The target was a small acid-soluble spore protein (thioredoxin-like protein) from Natranaerovirga.

Target sequence: MSRKEKVQKENTRRVEQLEHLVEAHTRTERHLEQYSNIAAEDQKQHAKELQRKRENQIHNLEHILVTGQHNNEFDE

Starting binder sequence: MKEKKEEAEKEFDELLKQVLELIKKGLLILQNGGEDYEEIEEEMKEIDKKFGKFKKNNPEVKKEVKRLMKRFKKFMKLFKKKKKKKKKKKKK

Predicted structure:
């Protein structure tokens, strides 16, 4: 497999991962809204922290896809 | 009342899939030389219109729509930039 083909395959996988993260983030946002009246504050804070972690993962994937920064490493 | 929110969420899920599919398609097109650029450009315009209408009509998912719009615009910026770079780029 050539280096270009390897990069294309990785980017395809990254987009699929991005899809899953965005879907999970969306589902959790809905659960937060659904439980906003009945959930304990600490439960809401735990869900918010999970969402921040997902947002960071999403942002990192977007950064890699937009800039190609991860794909420019030659030490692989 | 609940039914309205659930319908909005279903419609958002469809929009989300459309947007992510478009991002995937656009990245592949740009990586492969941009042969179907005009098709992707038309689809991007359609999605942009859908964002505006969807946000107004579905306040129950307003935050989700705004977040998705922000992601989409990041990739639209990339697609525009790479299109311009392809035209200007001399041989390597």
């Amino acid at each position: 497999m050539s280096r270009k083909e390897k990069v294309q395959k990785e980017n395809t996988r990254r987009v699929e991962q991005l899809e899953h993260l965005v879907e999970a983030h969306t589902r959790t946002e809905r659960h937060l809204e659904q439980y906003s009246n009945i959930a304990a504050e600490d439960q809401k804070q735990h869900a918010k922290e999970l969402q921040r972690k997902r947002e960071n993962q999403i942002h990192n994937l977007e950064h890699i896809l937009v800039t190609g920064q991860h794909n420019n490493e030659f030490d692989e | 009342m609940k039914e309205k929110k659930e319908e909005a969420e279903k419609e958002f899920d469809e929009l989300l899939k459309q947007v992510l599919e478009l991002i995937k398609k656009g990245l592949l097109i740009l990586q492969n030389g941009g042969e179907d650029y005009e098709e992707i450009e038309e689809e991007m315009k359609e999605i942009d219109k859908k964002f505006g209408k969807f946000k107004k009509n579905n306040p129950e998912v307003k935050k989700e729509v705004k977040r998705l719009m922000k992601r989409f615009k990041k990739f639209m910026k990339l697609f525009k930039k790479k299109k311009k770079k392809k035209k200007k780029k001399k041989k390597k």

All structures, and every judgment that binding rose, fell or held, were computed rather than measured.

## Variant 1: positions 9 and 31

With asparagine in place of Glu9 and isoleucine in place of Gln31, the binder's predicted hold on the target was firmer than that of the starting sequence. Both sites lay in helix 1. Asn9 kept the backbone hydrogen bond to the target's Arg30 and added a hydrogen bond to Gln34. Gln31 had only grazed the target, whereas the nonpolar Ile31 packed against its Asn11 and Leu65. The pose also shifted, rearranging other contacts, so neither substitution could be credited alone. This variant became the parent sequence.

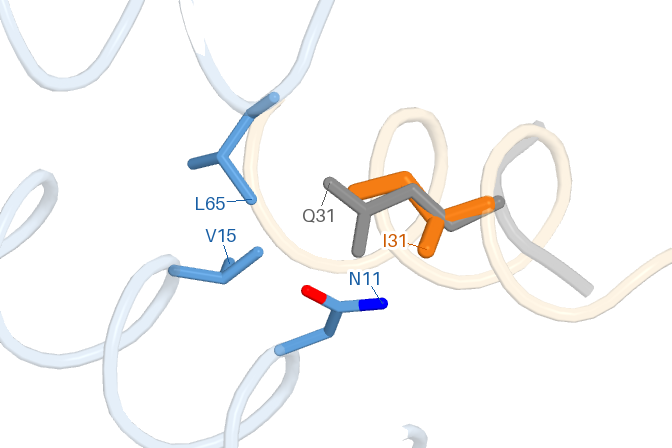
Isoleucine in place of Gln31 near the target's Asn11, Val15 and Leu65, with the old binder laid onto the new pose (old side chain gray, new orange, target residues blue). Each close-up shows one of several predicted models, with close polar atoms joined by dashes; only those that persist from model to model count as bonds in the text.

## Variant 2: positions 12 and 20

Leucine in place of Phe12 and glutamine in place of Leu20 made the binder a far looser predicted partner, with no reliable pose. In the parent sequence, Phe12 had rested against the target's Thr26 and Arg30, and Leu20 against its Glu19, Val22 and Glu23. Shrinking one side chain and making the other polar probably weakened the nonpolar face of helix 1.

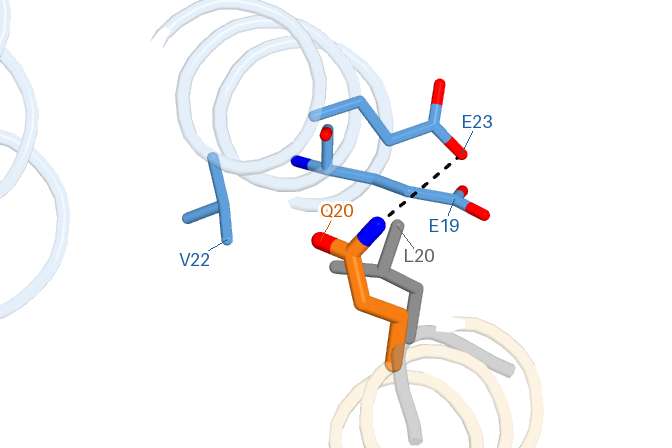
Glutamine in place of Leu20, beside the target's Glu19, Val22 and Glu23.

## Variant 3: positions 63 and 64

As a result of tyrosine in place of Lys63 and lysine in place of Glu64, computed affinity decreased. These helix 3 neighbors both faced the target's Glu33. Lys63 had formed a salt bridge with it, but the uncharged Tyr63 scarcely reached it. Lys64 still touched Glu33, yet lacked the packing on the target's Arg30 and the hydrogen bond to Gln34 that Glu64 had supplied. Either loss could have mattered.

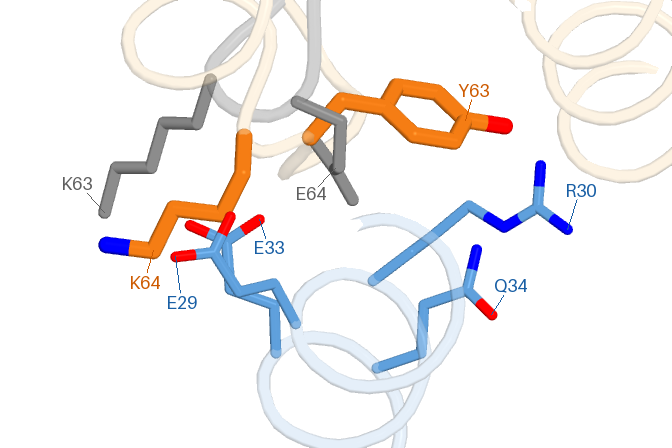
Lysine in place of Glu64 and tyrosine in place of Lys63, with the target's Glu29, Arg30, Glu33 and Gln34.

## Variant 4: positions 75 and 91

Glycine in place of Phe75 and histidine in place of Lys91 were assessed together, and the verdict was a predicted loss. Neither helix 3 position made lasting contact with the target before or after, so direct contacts did not explain it. Glycine may have destabilized the helix, and the binder's Glu64 now sat near the like-charged Glu33 of the target.

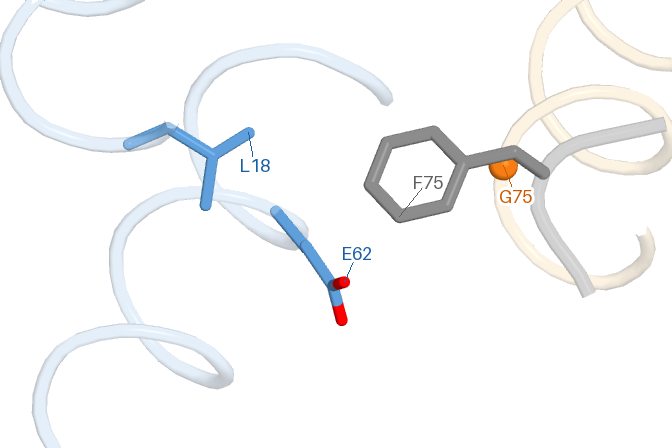
Glycine in place of Phe75, with the target's Leu18 and Glu62.

## Variant 5: positions 9 and 24

Predicted binding with alanine in place of Asn9 and aspartate in place of Lys24 trailed far behind that of the parent sequence. No dependable pose emerged. Alanine lacked the amide through which Asn9 could bond to the target's Gln34. Lys24 had lain against the target's Val15, and a short acidic replacement would plausibly lose that packing while being repelled by the nearby Glu16 and Glu19.

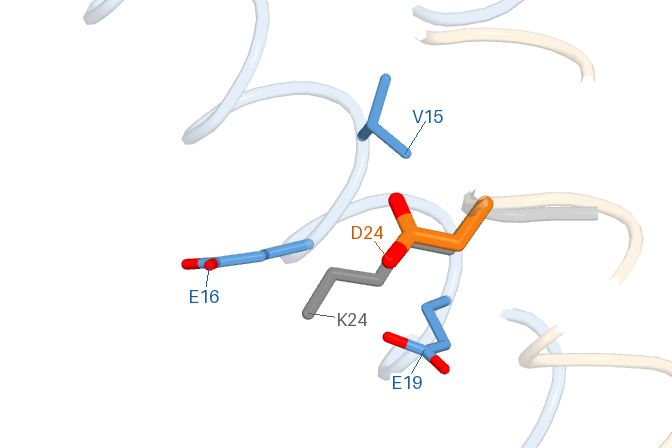
Aspartate in place of Lys24, near the target's Val15, Glu16 and Glu19.

## Variant 6: position 90

With arginine in place of Lys90, the binder was expected to hold the target about as tightly as before. The substitution preserved the charge near the end of helix 3, where neither residue engaged the target steadily. A salt bridge between the binder's Arg67 and the target's Glu29 disappeared without evident cost. The parent sequence was retained.

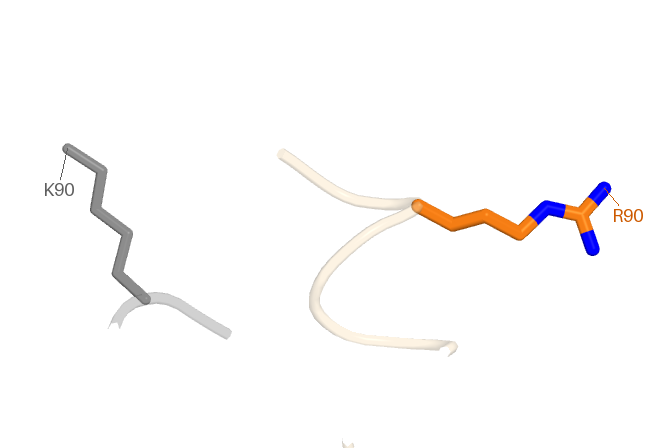
Arginine in place of Lys90, with the old binder laid onto the new pose and no target residue near enough to draw.

## Variant 7: positions 28, 71 and 90

With isoleucine in place of Leu28, valine in place of Arg71 and arginine in place of Lys90, the modelled hold was far looser, and the binder could not be placed with confidence. Arg90 had been neutral alone, which pointed to the other two. Leu28 had packed against the target's Thr12 and Val15, and Arg71 against its Val22. Both replacements were beta-branched, a shape less suited to helices, and valine also had much less reach than arginine.

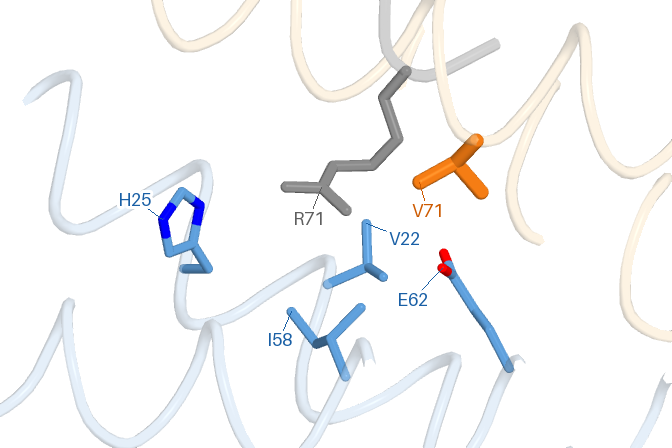
Valine in place of Arg71, with the target's Val22, His25, Ile58 and Glu62.

## Variant 8: positions 9, 61 and 82

Tyrosine in place of Asn9, asparagine in place of Val61 and isoleucine in place of Lys82 gave the target a looser predicted partner. Tyr9 still bonded to the target's Arg30 but no longer to Gln34, which the binder's loop residue 61 also ceased to brush. Ile82 kept the packing on the target's Val66 but could not replace lysine's hydrogen bond to that residue's backbone, although the binder's Lys85 now made one. The salt bridge from Lys63 to the target's Glu33 also vanished, suggesting a cost spread over several sites.

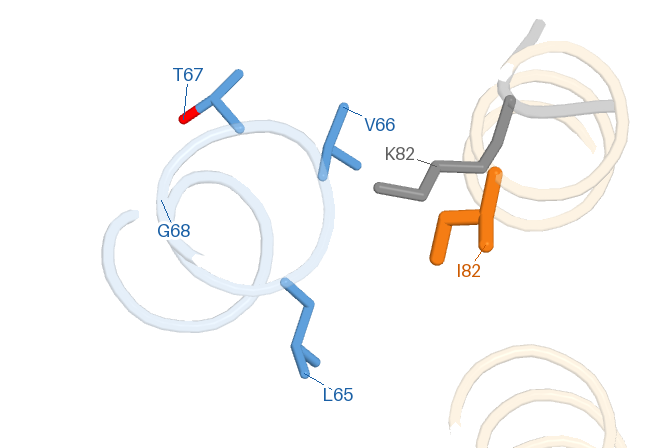
Isoleucine in place of Lys82, beside the target's Leu65, Val66, Thr67 and Gly68.

## Variant 9: positions 20 and 71

With isoleucine in place of Leu20 and leucine in place of Arg71, computed affinity fell sharply and no trustworthy pose remained. Both original residues had touched the target's Val22, from opposite binder helices. The replacements were nonpolar, so hydrophobicity alone was evidently insufficient. Leucine's shape at 20, or arginine's length and charge at 71, may have been needed, but neither was tested alone.

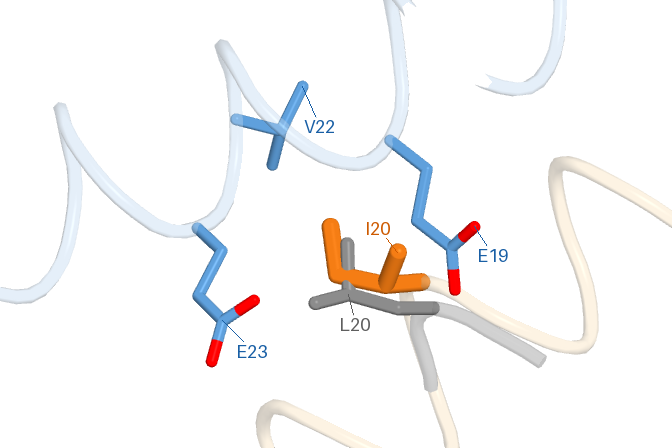
Isoleucine in place of Leu20 near the target's Glu19, Val22 and Glu23, with the variant laid onto the parent sequence's pose.

## Variant 10: positions 32 and 74

For phenylalanine in place of Asn32 and arginine in place of Lys74, the computed verdict was a gain. Asn32 had hardly met the target, while the broader Phe32 packed against its Gln8. Arg74 preserved the salt bridge to the target's Glu62 and added packing and a hydrogen bond with His59, as suits a guanidinium group able to serve several partners. The binder's Lys24 and Arg71 also gained salt bridges, to the target's Glu19 and Glu55 respectively. Both substitutions passed into the new parent sequence.

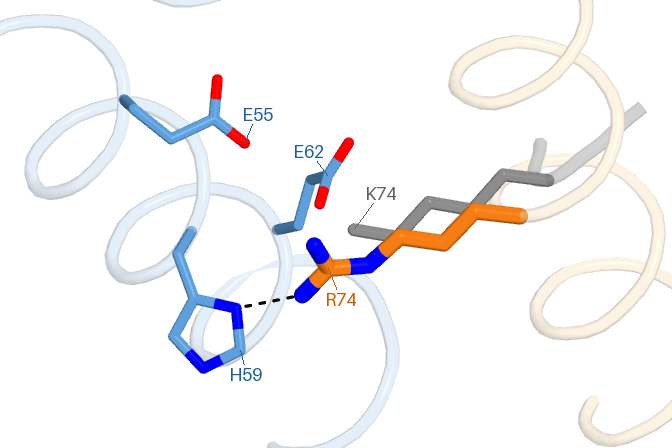
Arginine in place of Lys74, with the target's Glu55, His59 and Glu62.

## Variant 11: position 82

Predicted binding with methionine in place of Lys82 surpassed that of the parent sequence. Lys82 had by then been bonding to the backbone of the target's Gln69. Methionine gave this up and settled against Leu65 and Val66, while the binder's Lys85 bonded to the target's Val66 backbone. A long, flexible, uncharged side chain appeared to suit this nonpolar patch, where the shorter isoleucine had reached only Val66. Met82 was carried forward.

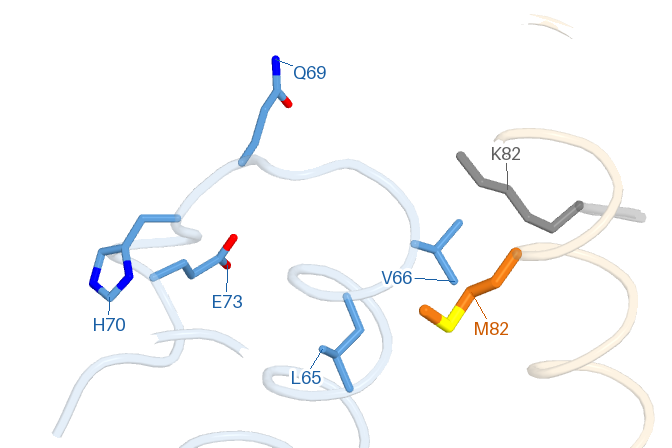
Methionine in place of Lys82, with the target's Leu65, Val66, Gln69, His70 and Glu73.

## Variant 12: positions 67 and 78

With asparagine in place of Arg67 and phenylalanine in place of Leu78, the binder was expected to hold on far more loosely. Arg67 had formed salt bridges with the target's Glu29 and Glu33, whereas the short, neutral Asn67 made no lasting contact. Phe78 packed on the target's Val66 rather than Glu62, and the backbone hydrogen bond between the binder's Asn9 and the target's Arg30 was lost. Missing charge pairs, added bulk or both may have unsettled the fit.

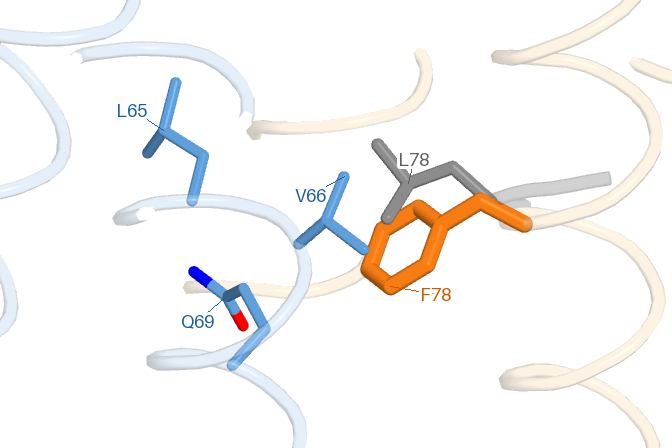
Phenylalanine in place of Leu78 near the target's Leu65, Val66 and Gln69, with the old binder laid onto the new pose.

## Variant 13: position 24

Judged against the parent sequence, arginine in place of Lys24 gave a looser predicted hold. Lysine had packed against both Val15 and Glu19 of the target. Arginine gained a salt bridge to Glu19 but left Val15, and the binder's Lys5 lost touch with the target's Gln34. The new charge pair apparently did not repay the lost packing.

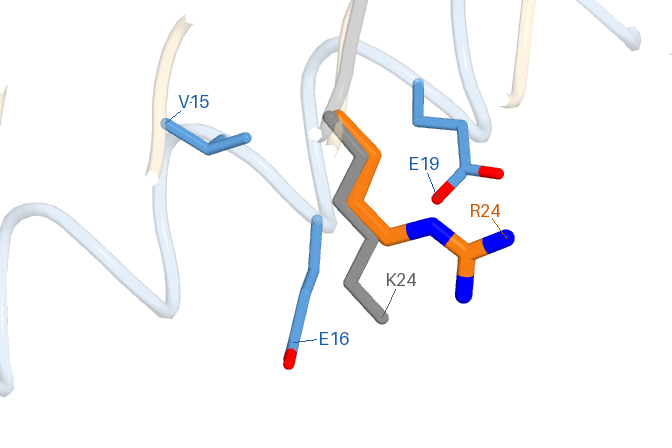
Arginine in place of Lys24, beside the target's Val15, Glu16 and Glu19.

## Variant 14: positions 5, 76 and 89

Leucine in place of Lys5, lysine in place of Met76 and alanine in place of Lys89 made the binder a tighter predicted partner. Leu5 packed on the target's Gln34 as lysine had, and the other two positions stayed clear of the target. The contacts therefore offered no explanation, though leucine may have packed more snugly or the binder's helices may have been steadier. All three substitutions entered the parent sequence.

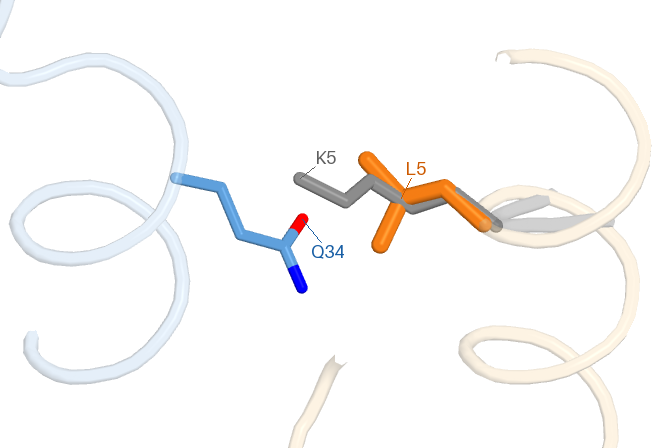
Leucine in place of Lys5, beside the target's Gln34.

## Variant 15: position 64

With aspartate in place of Glu64, computed affinity held roughly steady. The shorter acid preserved the packing on the target's Arg30 and Glu33 and the hydrogen bond to Gln34, suggesting that exact length mattered little here. The parent sequence kept Glu64.

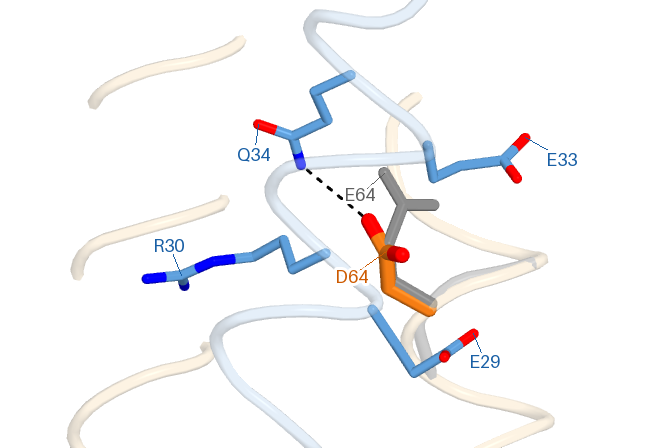
Aspartate in place of Glu64, with the target's Glu29, Arg30, Glu33 and Gln34.

## Variant 16: positions 64 and 85

For tyrosine in place of Glu64 and isoleucine in place of Lys85, the predicted verdict was neutral. Tyr64 extended its packing to the target's Glu29 and traded the Gln34 hydrogen bond for a backbone one with Glu33. The binder's Lys63 and Arg67 lost their salt bridges to that glutamate. Ile85 exchanged hydrogen bonds to the target's Val66 and Thr67 backbone for packing on His70. Gains and losses seemed to cancel, and neither substitution was kept.

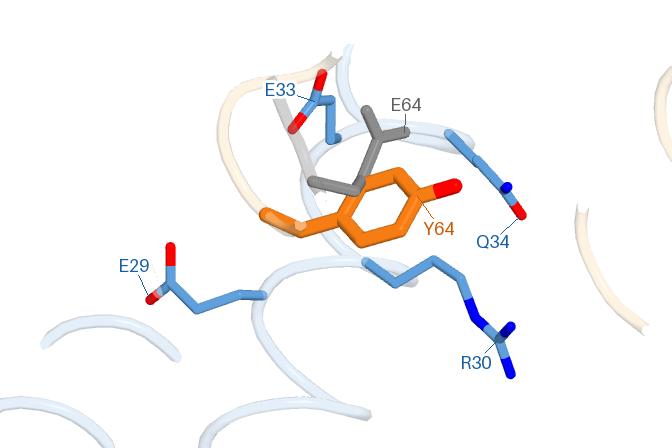
Tyrosine in place of Glu64, with the target's Glu29, Arg30, Glu33 and Gln34.

## The resulting binder

Variant 14 was the best overall, with a confidently modelled interface and far stronger predicted binding than the starting sequence. It carried Leu5, Asn9, Ile31, Phe32, Arg74, Lys76, Met82 and Ala89.

Final binder sequence: MKEKLEEANKEFDELLKQVLELIKKGLLILIFGGEDYEEIEEEMKEIDKKFGKFKKNNPEVKKEVKRLMKRFKRFKKLFKKMKKKKKKAKKK

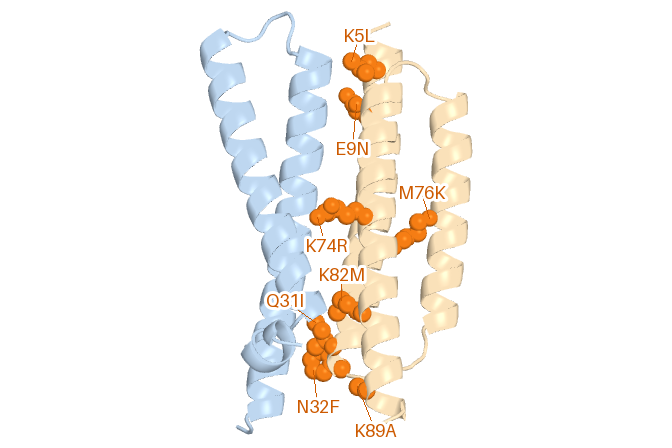
The whole final complex, with the target pale blue, the binder pale orange and the side chains that differ from the start as orange spheres.

## What the predictions favored

On binder helix 1, the predictions favored a largely nonpolar face: Phe12 against the target's Thr26 and Arg30, Leu20 against Val22, Leu28 against Thr12 and Val15, and Ile31 and Phe32 near Gln8. Polar residues complemented it, with Asn9 bonding to the target's Arg30 and Gln34, Asp13 pairing with Arg27 and Arg30, and Lys24 lying across Val15 and Glu19.

On helix 3, they favored long basic side chains facing the target's glutamates: Lys63 and Arg67 at Glu33 and Glu29, Arg71 at Glu55, and Arg74 at Glu62 and His59. Methionine at 82, over the target's Leu65 and Val66, was the only gain isolated to one substitution. Position 64 tolerated glutamate, aspartate or tyrosine, all of which stayed in touch with the target's Arg30.

The predictions disfavored either arginine or aspartate at 24, glycine at 75, lysine at 64, replacing Leu20, and stripping the charge from Lys63, Arg67 or Arg71. Except for Arg24, these warnings came from combined substitutions, so each position's share remained uncertain.